Changing an antibody Fv against a Helicobacter thioredoxin

The target was TrxA, a putative thioredoxin from Helicobacter.

Target sequence: MQNITEKEYGQVTKEGLVVVEFGASWCPDCVRIEPIMQALSKEYEGKVKFYKVNFDDAESLKETLNIRRIPTLLFFKNGVEVGERLIEPGNRLVIENAIKALF

Starting heavy and light chains, each numbered sequentially: VH: EVQLQQSGAELVRPGALVKLSCKASGFTITDHFTHWVKQRPEQGLEWIGWIFPLTGATIYDPRFRGKASITADTSSNTAYLQLSSLTSEDAAVYYCATEVRTDNDIKWYWGQGTTLTVSA VL: DIQMTQSPSSLFASLGGKVTITCKASQDIYNDLAWFQHKPGKGPRLLIHYASKLAPGIPSRFSGSGSGRDYSFSISNLEPEDIATYYCLQSAGIYTFGGGTKLEIK

Predicted complex (target, then binder):
Amino acid sequence: MQNITEKEYGQVTKEGLVVVEFGASWCPDCVRIEPIMQALSKEYEGKVKFYKVNFDDAESLKETLNIRRIPTLLFFKNGVEVGERLIEPGNRLVIENAIKALF
Amino acid sequence: EVQLQQSGAELVRPGALVKLSCKASGFTITDHFTHWVKQRPEQGLEWIGWIFPLTGATIYDPRFRGKASITADTSSNTAYLQLSSLTSEDAAVYYCATEVRTDNDIKWYWGQGTTLTVSA
Amino acid sequence: DIQMTQSPSSLFASLGGKVTITCKASQDIYNDLAWFQHKPGKGPRLLIHYASKLAPGIPSRFSGSGSGRDYSFSISNLEPEDIATYYCLQSAGIYTFGGGTKLEIK
């Protein structure tokens, strides 16, 4: 999954099917889902784009988006945030179902 | 029956290196967080760091960077704490603990502690 | 780095009574706080996680509350087995314990 800055967020989410994860390396729940996110990123390569934003480096963006807990997953379809955000998801089924709902 | 079995008491010299072990039974450590915690006499608990053995990811409290190294061997279901350049400040009881996170619950299993003595 | 200030450092209470312990964080920790009981010669025991959720098997006379930076832990109907040192632990950043509260019962 590609790491992006808060300045890149607007550009990478404007087209196609996109998943953005807010997280941090110190976050146990983020570390726990990392193997899941890497696997899903590979399985949906070419169909869905996956990005990570470092929660500690995105002060303005996390305030604007009201991101207070991590990991938080946001889902985009052609520049529009769709569905419900996943806040602290812990299993593959919940995450993959949200990805499938993009289609 | 879930258990974390820690290695026995250690008596070491200043400047030496020691490696403490924490063997799990009744569960596997691979996809859980194993923590190490220090308690000096008449002082509170100090968190050292954790390891997530599946990926090898580690995080340390800044006060223990360069002092502590946490590793795990998933084939033996054992976590380790290595302490280097020992001084009297390192004399303490060291606990291991495994934090098991699920979608709606958190469990903690604790070892009994290992006493480290540093003698001149 | 998140600092945890736990109060008081020690207290005395009577059997059947109630005590309250507080932890204040240096920043918002979004309920990522656990309470542990620690007795000499044993590893700690988890009592409460996510600020207010009882761990499995923990009696309801233990309770937790709070939000933001300010958190409280209470024990009602004190029993002799409650003699211990109690710690909060935040997990909203690099983990830190509070300084601990030694409870004695007279």
């Amino acid at each position: 999954m590609q790491n992006i800055t808060e300045k890149e967020y607007g550009q990478v989410t404007k087209e196609g099917l996109v998943v953005v994860e807010f997280g941090a390396s110190w976050c146990p729940d983020c570390v726990r889902i990392e193997p899941i996110m890497q696997a899903l990123s590979k399985e949906y390569e070419g169909k869905v784009k996956f990005y990570k934003v470092n929660f500690d480096d995105a002060e303005s963006l996390k305030e604007t988006l009201n991101i207070r807990r991590i990991p938080t997953l946001l889902f985009f379809k052609n520049g529009v945030e769709v569905g419900e955000r996943l806040i602290e998801p812990g299993n593959r089924l919940v995450i993959e179902n949200a990805i499938k709902a993009l289609f | 029956e879930v258990q974390l079995q820690q290695s026995g008491a250690e008596l070491v010299r200043p400047g030496a290196l020691v490696k403490l072990s924490c063997k799990a039974s009744g569960f596997t450590i691979t996809d859980h967080f194993t923590h190490w915690v220090k308690q000096r006499p008449e002082q509170g608990l100090e968190w050292i760091g954790w390891i997530f053995p599946l990926t090898g990811a580690t995080i340390y409290d800044p006060r223990f960077r360069g002092k502590a190294s946490i590793t795990a061997d998933t084939s033996s279901n054992t976590a380790y704490l290595q302490l280097s350049s020992l001084t009297s400040e390192d004399a303490a009881v060291y606990y291991c603990a495994t934090e098991v996170r699920t979608d709606n619950d958190i469990k903690w299993y604790w070892g009994q502690g290992t006493t480290l003595t540093v003698s001149a | 780095d998140i600092q945890m200030t736990q109060s008081p450092s020690s207290l005395f209470a009577s059997l059947g009574g109630k005590v309250t312990i507080t932890c204040k964080a240096s920043q918002d920790i979004y309920n990522d706080l656990a309470w542990f009981q620690h007795k000499p010669g044993k590893g700690p025991r988890l009592l409460i996680h996510y600020a207010s959720k009882l761990a499995p098997g923990i009696p309801s006379r233990f309770s937790g509350s709070g939000s933001g930076r300010d958190y409280s832990f209470s024990i009602s109907n004190l029993e002799p087995e409650d003699i211990a040192t109690y710690y909060c632990l935040q997990s909203a950043g690099i983990y830190t314990f509070g300084g601990g509260t030694k409870l004695e019962i007279k």

Every structure and every effect on binding described here is a computational prediction rather than a measurement.

Against the starting design, the first incumbent, the heavy L54P variant lost on predicted affinity. Heavy Leu54 in CDR-H2 had rested against Pro35, in a target helix, whereas proline kept no consistent contact. Its ring folds back onto the backbone and probably lacked leucine's reach.

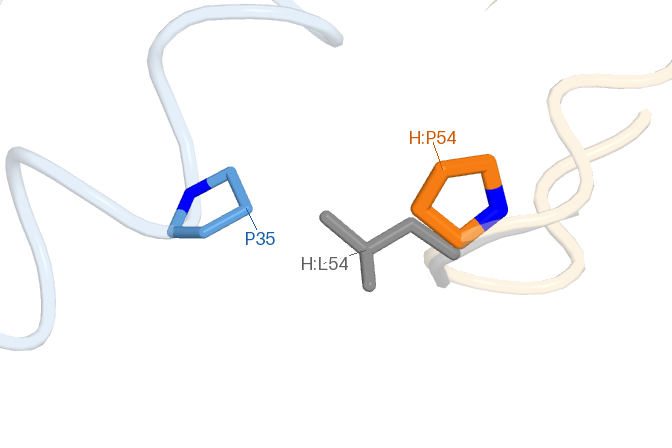
Heavy L54P beside target Pro35, with the old side chain in gray, the new one in orange and the target in blue. Throughout, dashed lines are the polar contacts of just the one model drawn; only those that persist from model to model count as bonds in the text.

With heavy F52D, predicted binding worsened sharply. Heavy Phe52, also in CDR-H2, had lain against Val31 and Arg32 of that helix, and the variant could not be placed reliably on the target. Aspartate might seem a natural partner for arginine, but the ring's broad nonpolar surface apparently mattered more.

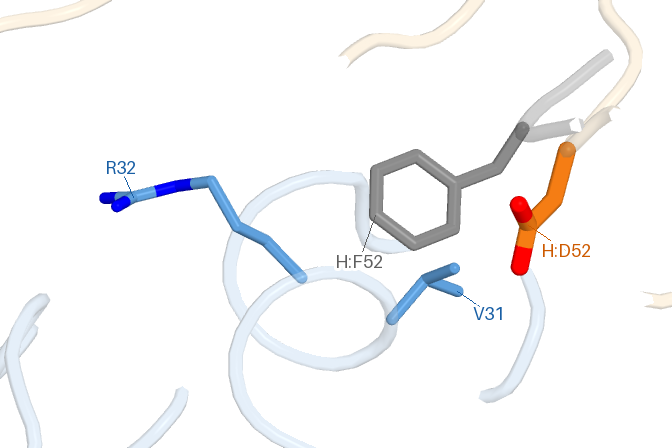
Heavy F52D near target Val31 and Arg32, with the variant laid onto the earlier design's pose.

When heavy I59V + R101E was introduced, the modelled complex was far weaker. No dependable pose emerged. Heavy Ile59 in CDR-H2 had contacted target loop residues Ser25 and Trp26, while heavy Arg101 in CDR-H3 had packed against target Pro28 and Asp29 and formed a salt bridge with the latter. Putting glutamate opposite an aspartate was the obvious suspect, though the two changes were not separated.

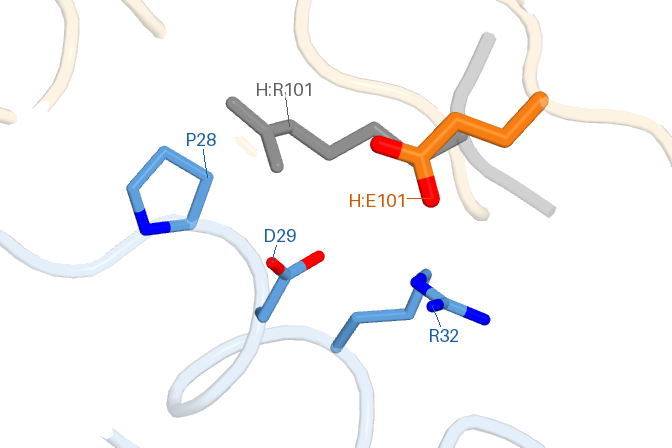
Heavy R101E near target Pro28, Asp29 and Arg32, with the variant superimposed on the earlier pose.

The heavy L54V substitution was predicted to underperform the incumbent. Valine kept the position hydrophobic but, like proline, gave up the contact with target Pro35. Both are shorter than leucine, which suggested that length counted here as well as nonpolar character.

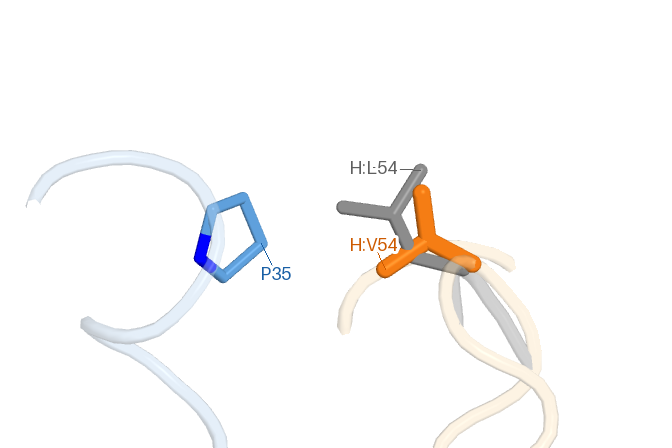
Heavy L54V beside target Pro35.

For the light Y30R variant, computed binding was stronger than the incumbent's, and it took over. Light Tyr30 in CDR-L1 had leaned on target Arg68 and made a hydrogen bond from its own backbone to Arg69, both in a target loop. Arginine kept that bond and replaced the packing with a hydrogen bond to the backbone of Arg68. A long, flexible donor can reach a backbone carbonyl, which may have outweighed the cost of adding positive charge beside two arginines.

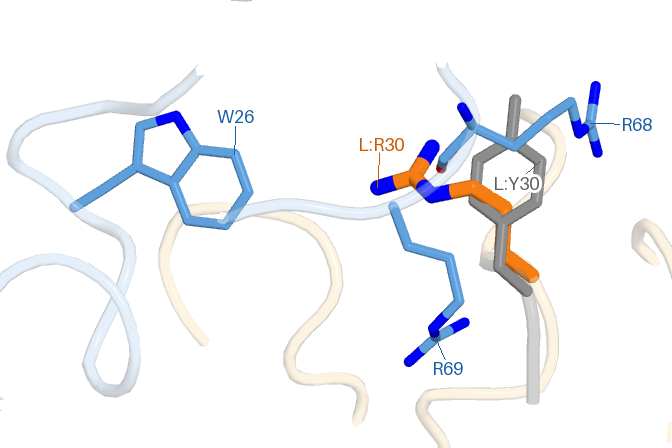
Light Y30R with target Trp26, Arg68 and Arg69.

The heavy F33Y + I59F changes badly hurt predicted binding. Heavy Phe33 in CDR-H1 had sat against target Pro28, Val31 and Arg32, and heavy Ile59 against Ser25 and Trp26. The variant had no trustworthy pose. Either a hydroxyl in a snug nonpolar spot or a bulky ring in place of isoleucine could have been responsible.

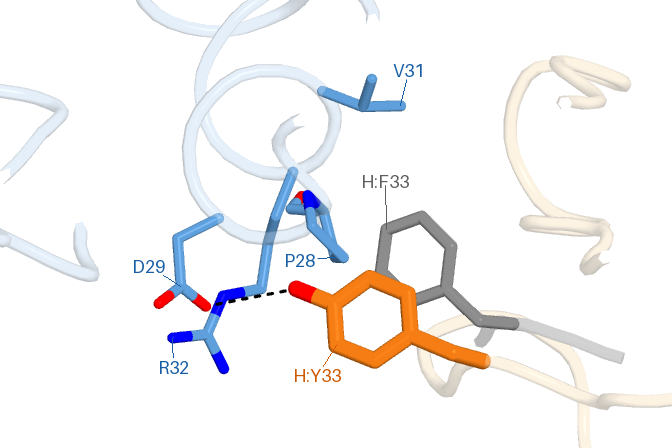
Heavy F33Y with target Pro28, Asp29, Val31 and Arg32.

The light A92M variant lost heavily to the incumbent on predicted affinity. This CDR-L3 position only grazed target Trp26, whether it held alanine or methionine, so the contacts did not explain the drop. There may have been too little room for a longer side chain.

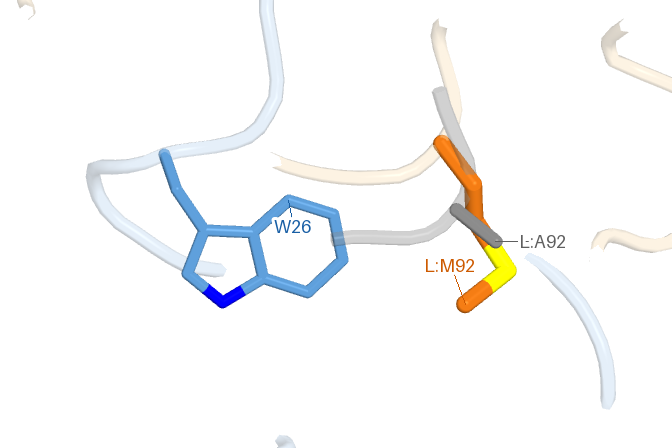
Light A92M beside target Trp26.

With light D28P, modelled binding worsened. Light Asp28 in CDR-L1 had formed a salt bridge with target Arg68, and proline had no lasting contact. Losing an acid opposite this basic loop was the likely cost, although proline could also have constrained the CDR backbone.

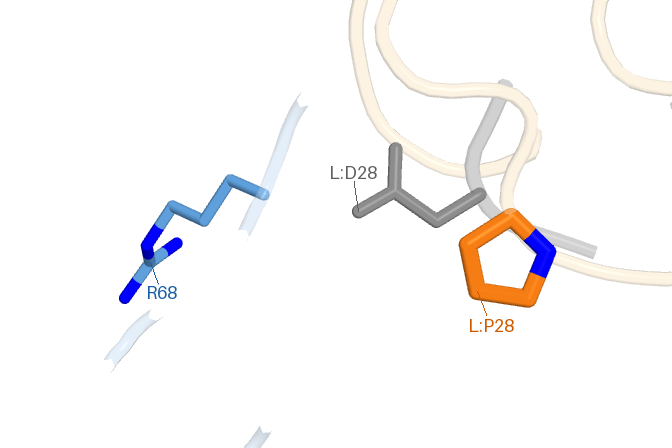
Light D28P beside target Arg68.

Introducing heavy F33Y + light G93N made the predicted complex much weaker. Its pose was too uncertain to read new contacts from. The changes altered the heavy Phe33 ring that covered target Pro28, Val31 and Arg32, and added a side chain to light Gly93 in CDR-L3, which had just brushed target Trp26. Both variants containing F33Y had now fared badly, but each carried a second change, so tyrosine could not be singled out.

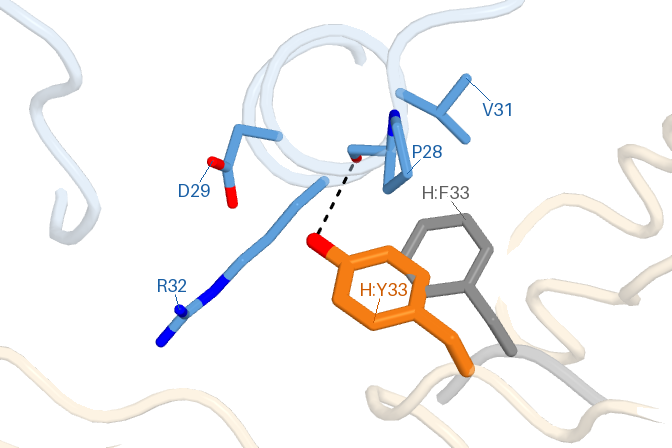
Heavy F33Y among target Pro28, Asp29, Val31 and Arg32.

The light Y95W substitution was computed to fall far short of the incumbent. Tryptophan in CDR-L3 still packed against target Pro28, as tyrosine had. However, heavy Arg101 lost its packing against target Pro28 and Asp29 and ended up near the like charge of target Arg32. The larger ring seemed to have displaced a neighbour from the other chain.

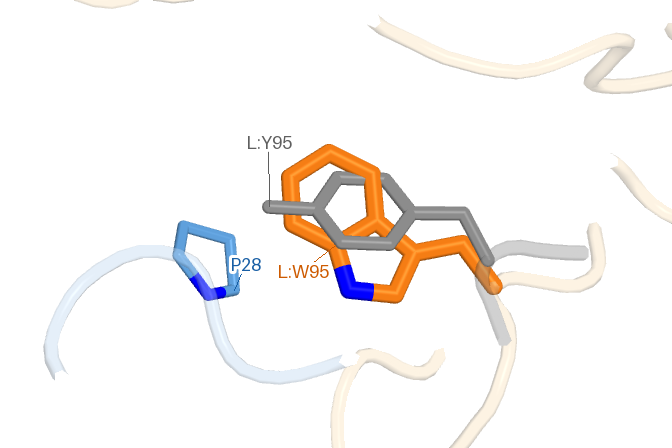
Light Y95W beside target Pro28.

Predicted binding of the heavy R101A variant was far weaker than the incumbent's. Alanine made only glancing contact with target Arg32, and both the salt bridge to Asp29 and the packing against Pro28 and Asp29 disappeared. This single change showed that removing the arginine was costly even without reversing its charge, probably because it supplied both a long packing surface and a partner for the acid.

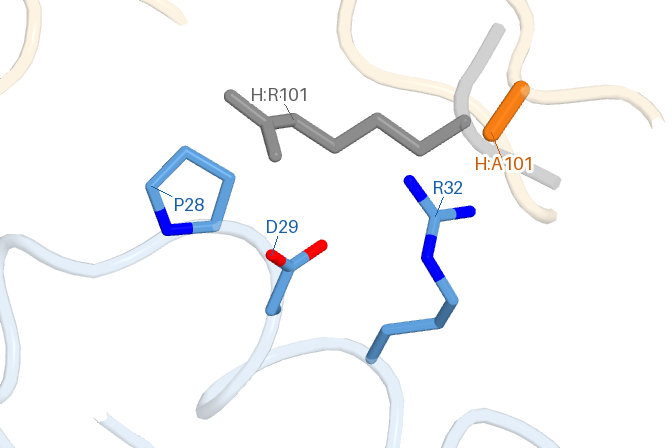
Heavy R101A with target Pro28, Asp29 and Arg32.

The heavy F52E change severely hurt computed binding. As with aspartate, no reliable pose was found once the ring over target Val31 and Arg32 was gone. An extra methylene did not rescue an acid here, reinforcing the inference that this spot needed nonpolar cover.

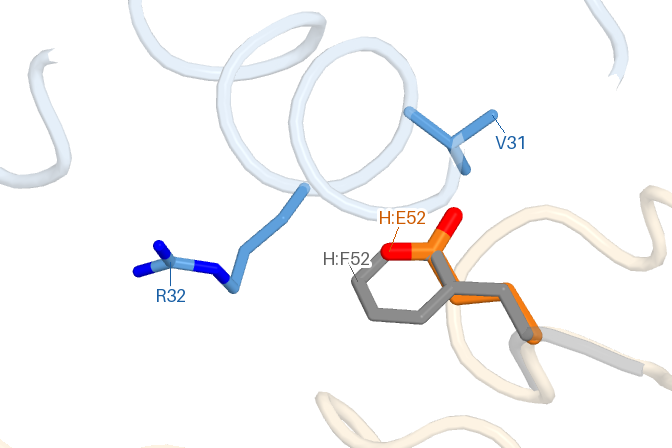
Heavy F52E near target Val31 and Arg32, with the variant laid onto the earlier design's pose.

Against the incumbent, the light A92G variant won on predicted affinity and was carried forward alongside light Y30R. Glycine skimmed target Trp26 just as alanine had, so no new contact accounted for the gain. Given the methionine result, relief of crowding or extra backbone freedom in CDR-L3 seemed plausible.

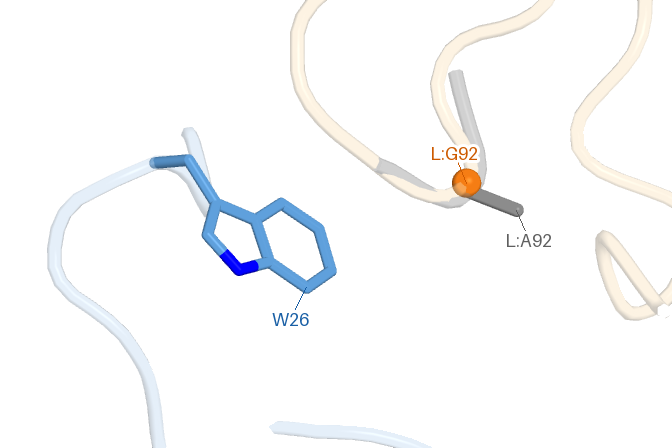
Light A92G beside target Trp26.

With heavy A57V + I106T, predicted binding improved, and both changes joined the incumbent. At heavy position 57 in CDR-H2, valine turned alanine's marginal touch on target Val31 into real packing. Heavy position 106 in CDR-H3 had no regular target contact before or after. Elsewhere, heavy Arg101 gained a backbone hydrogen bond to target Arg32, while heavy Phe33 let go of Val31 and Arg32. The new hydrophobic contact was the simplest explanation, but neither change was tried alone.

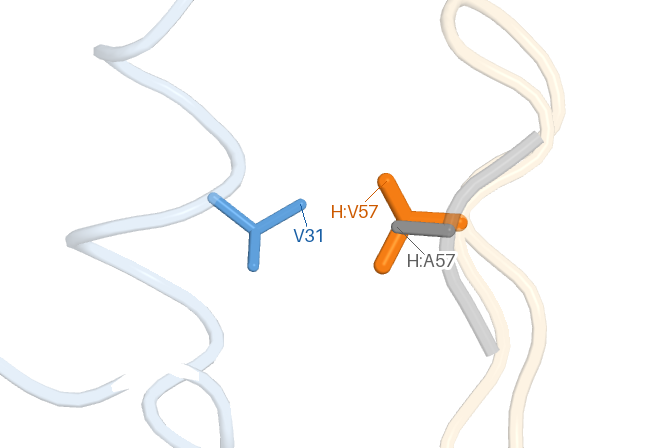
Heavy A57V beside target Val31.

When heavy F33E was introduced, the computed complex was far weaker. The variant could not be positioned with any confidence. By then heavy Phe33 packed only against target Pro28, yet it still appeared to matter. Glutamate is a poor cover for a proline ring, and it would also have brought negative charge near target Asp29.

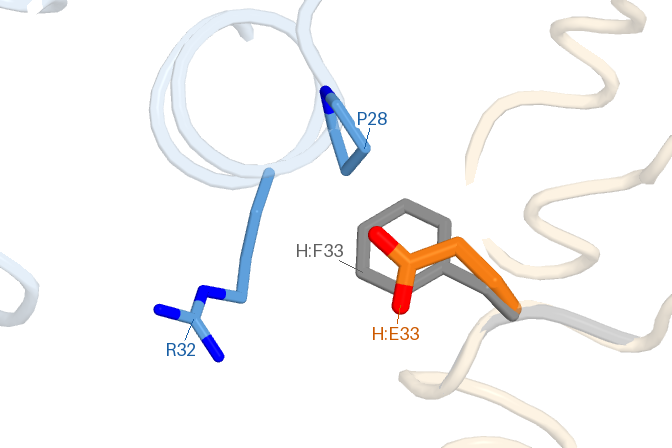
Heavy F33E near target Pro28 and Arg32, with the variant superimposed on the earlier pose.

The heavy N104G + light D32H pair was predicted to underperform the incumbent. Heavy position 104 in CDR-H3 had no persistent target contact as either residue. Light Asp32 in CDR-L1 had formed a salt bridge with target Arg69, whereas histidine only brushed Arg68, Arg69 and Glu88. Light Arg30 also lost its backbone hydrogen bond to target Arg69, along with its unfavorable closeness to that charge. Loosening the hold on Arg69 probably explained the decline, though the glycine may have contributed.

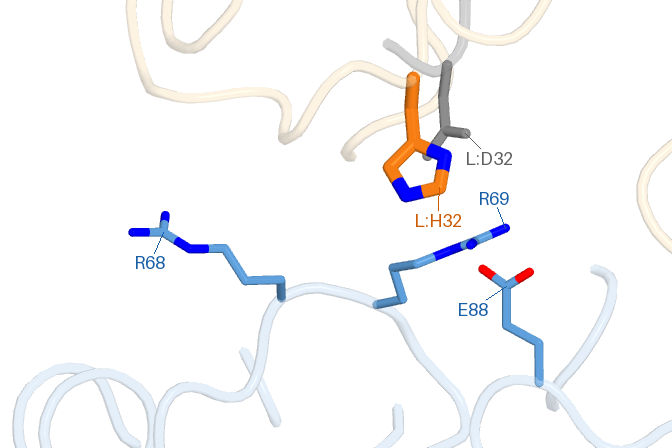
Light D32H with target Arg68, Arg69 and Glu88.

For the light G92Q variant, modelled binding was much weaker than the incumbent's. Glutamine actually packed against target Trp26, which glycine had hardly reached. Heavy Phe33 also regained target Arg32, and light Arg30 moved clear of the charge on target Arg69, but heavy Arg101 lost its backbone hydrogen bond to Arg32. That mixed picture did not explain so large a loss. The size trend was more telling: glycine ranked above alanine, and both long side chains did badly, suggesting that bulk disturbed the fit.

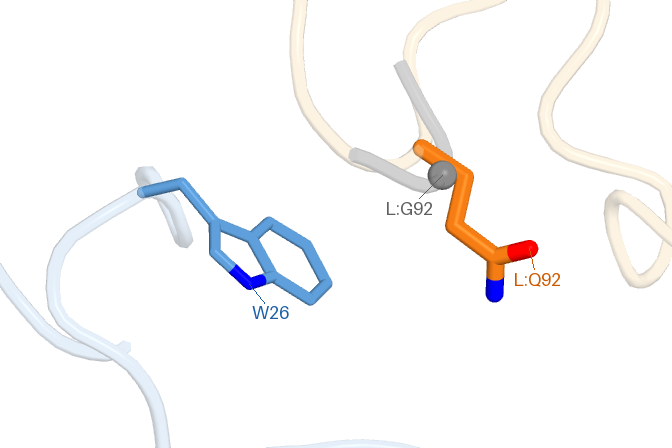
Light G92Q beside target Trp26.

The light G93I change greatly hurt predicted binding. Light Gly93 had been at the very edge of contact with target Trp26, and the isoleucine variant gave no credible pose. Together with the earlier variant containing asparagine here, this suggested that CDR-L3 needed either the empty space or a backbone shape that glycine adopts easily.

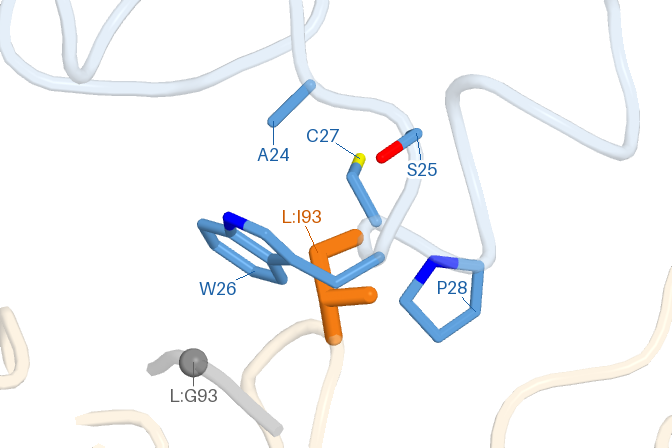
Light G93I near target Ala24, Ser25, Trp26, Cys27 and Pro28, with the variant laid onto the earlier design's pose.

The best design overall carried heavy A57V + I106T and light Y30R + A92G. It was predicted to bind far better than the starting design, with a confidently modelled interface.

Final sequences: VH: EVQLQQSGAELVRPGALVKLSCKASGFTITDHFTHWVKQRPEQGLEWIGWIFPLTGVTIYDPRFRGKASITADTSSNTAYLQLSSLTSEDAAVYYCATEVRTDNDTKWYWGQGTTLTVSA VL: DIQMTQSPSSLFASLGGKVTITCKASQDIRNDLAWFQHKPGKGPRLLIHYASKLAPGIPSRFSGSGSGRDYSFSISNLEPEDIATYYCLQSGGIYTFGGGTKLEIK

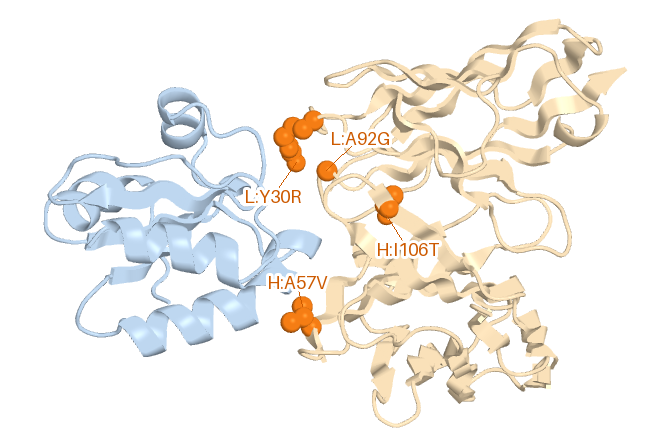
The whole final complex, with the target in pale blue, the binder in pale orange and side chains that differ from the start as orange spheres.

The predictions favored nonpolar cover over the target stretch from Trp26 to Pro35. In the final model, heavy Phe33, heavy Trp50 and light Tyr95 surrounded target Pro28. Heavy Trp50, Phe52 and Val57 covered target Val31, with Phe52 also reaching Arg32. Heavy Ile59 and light Ile94 met target Trp26, and heavy Thr55 met Pro35. Leucine was preferred to shorter residues at heavy 54, although it was not among the final contacts.

The favored charges sat opposite specific partners: arginine at heavy 101 for target Asp29, and aspartate at light 28 and probably light 32 for the Arg68 and Arg69 loop. The light 28 salt bridge was seen earlier but was not among the final contacts either. Light 30 did better with arginine than tyrosine despite the nearby positive charge. It ended up against target Phe55, keeping its backbone hydrogen bond to Arg69, on which light Tyr50 also packed.

The predictions argued against acids at heavy 33 and 52, losing the arginine at heavy 101, enlarging light Tyr95 to tryptophan, and adding bulk at light 92 or 93. Beside target Trp26, those two positions fared best as glycines.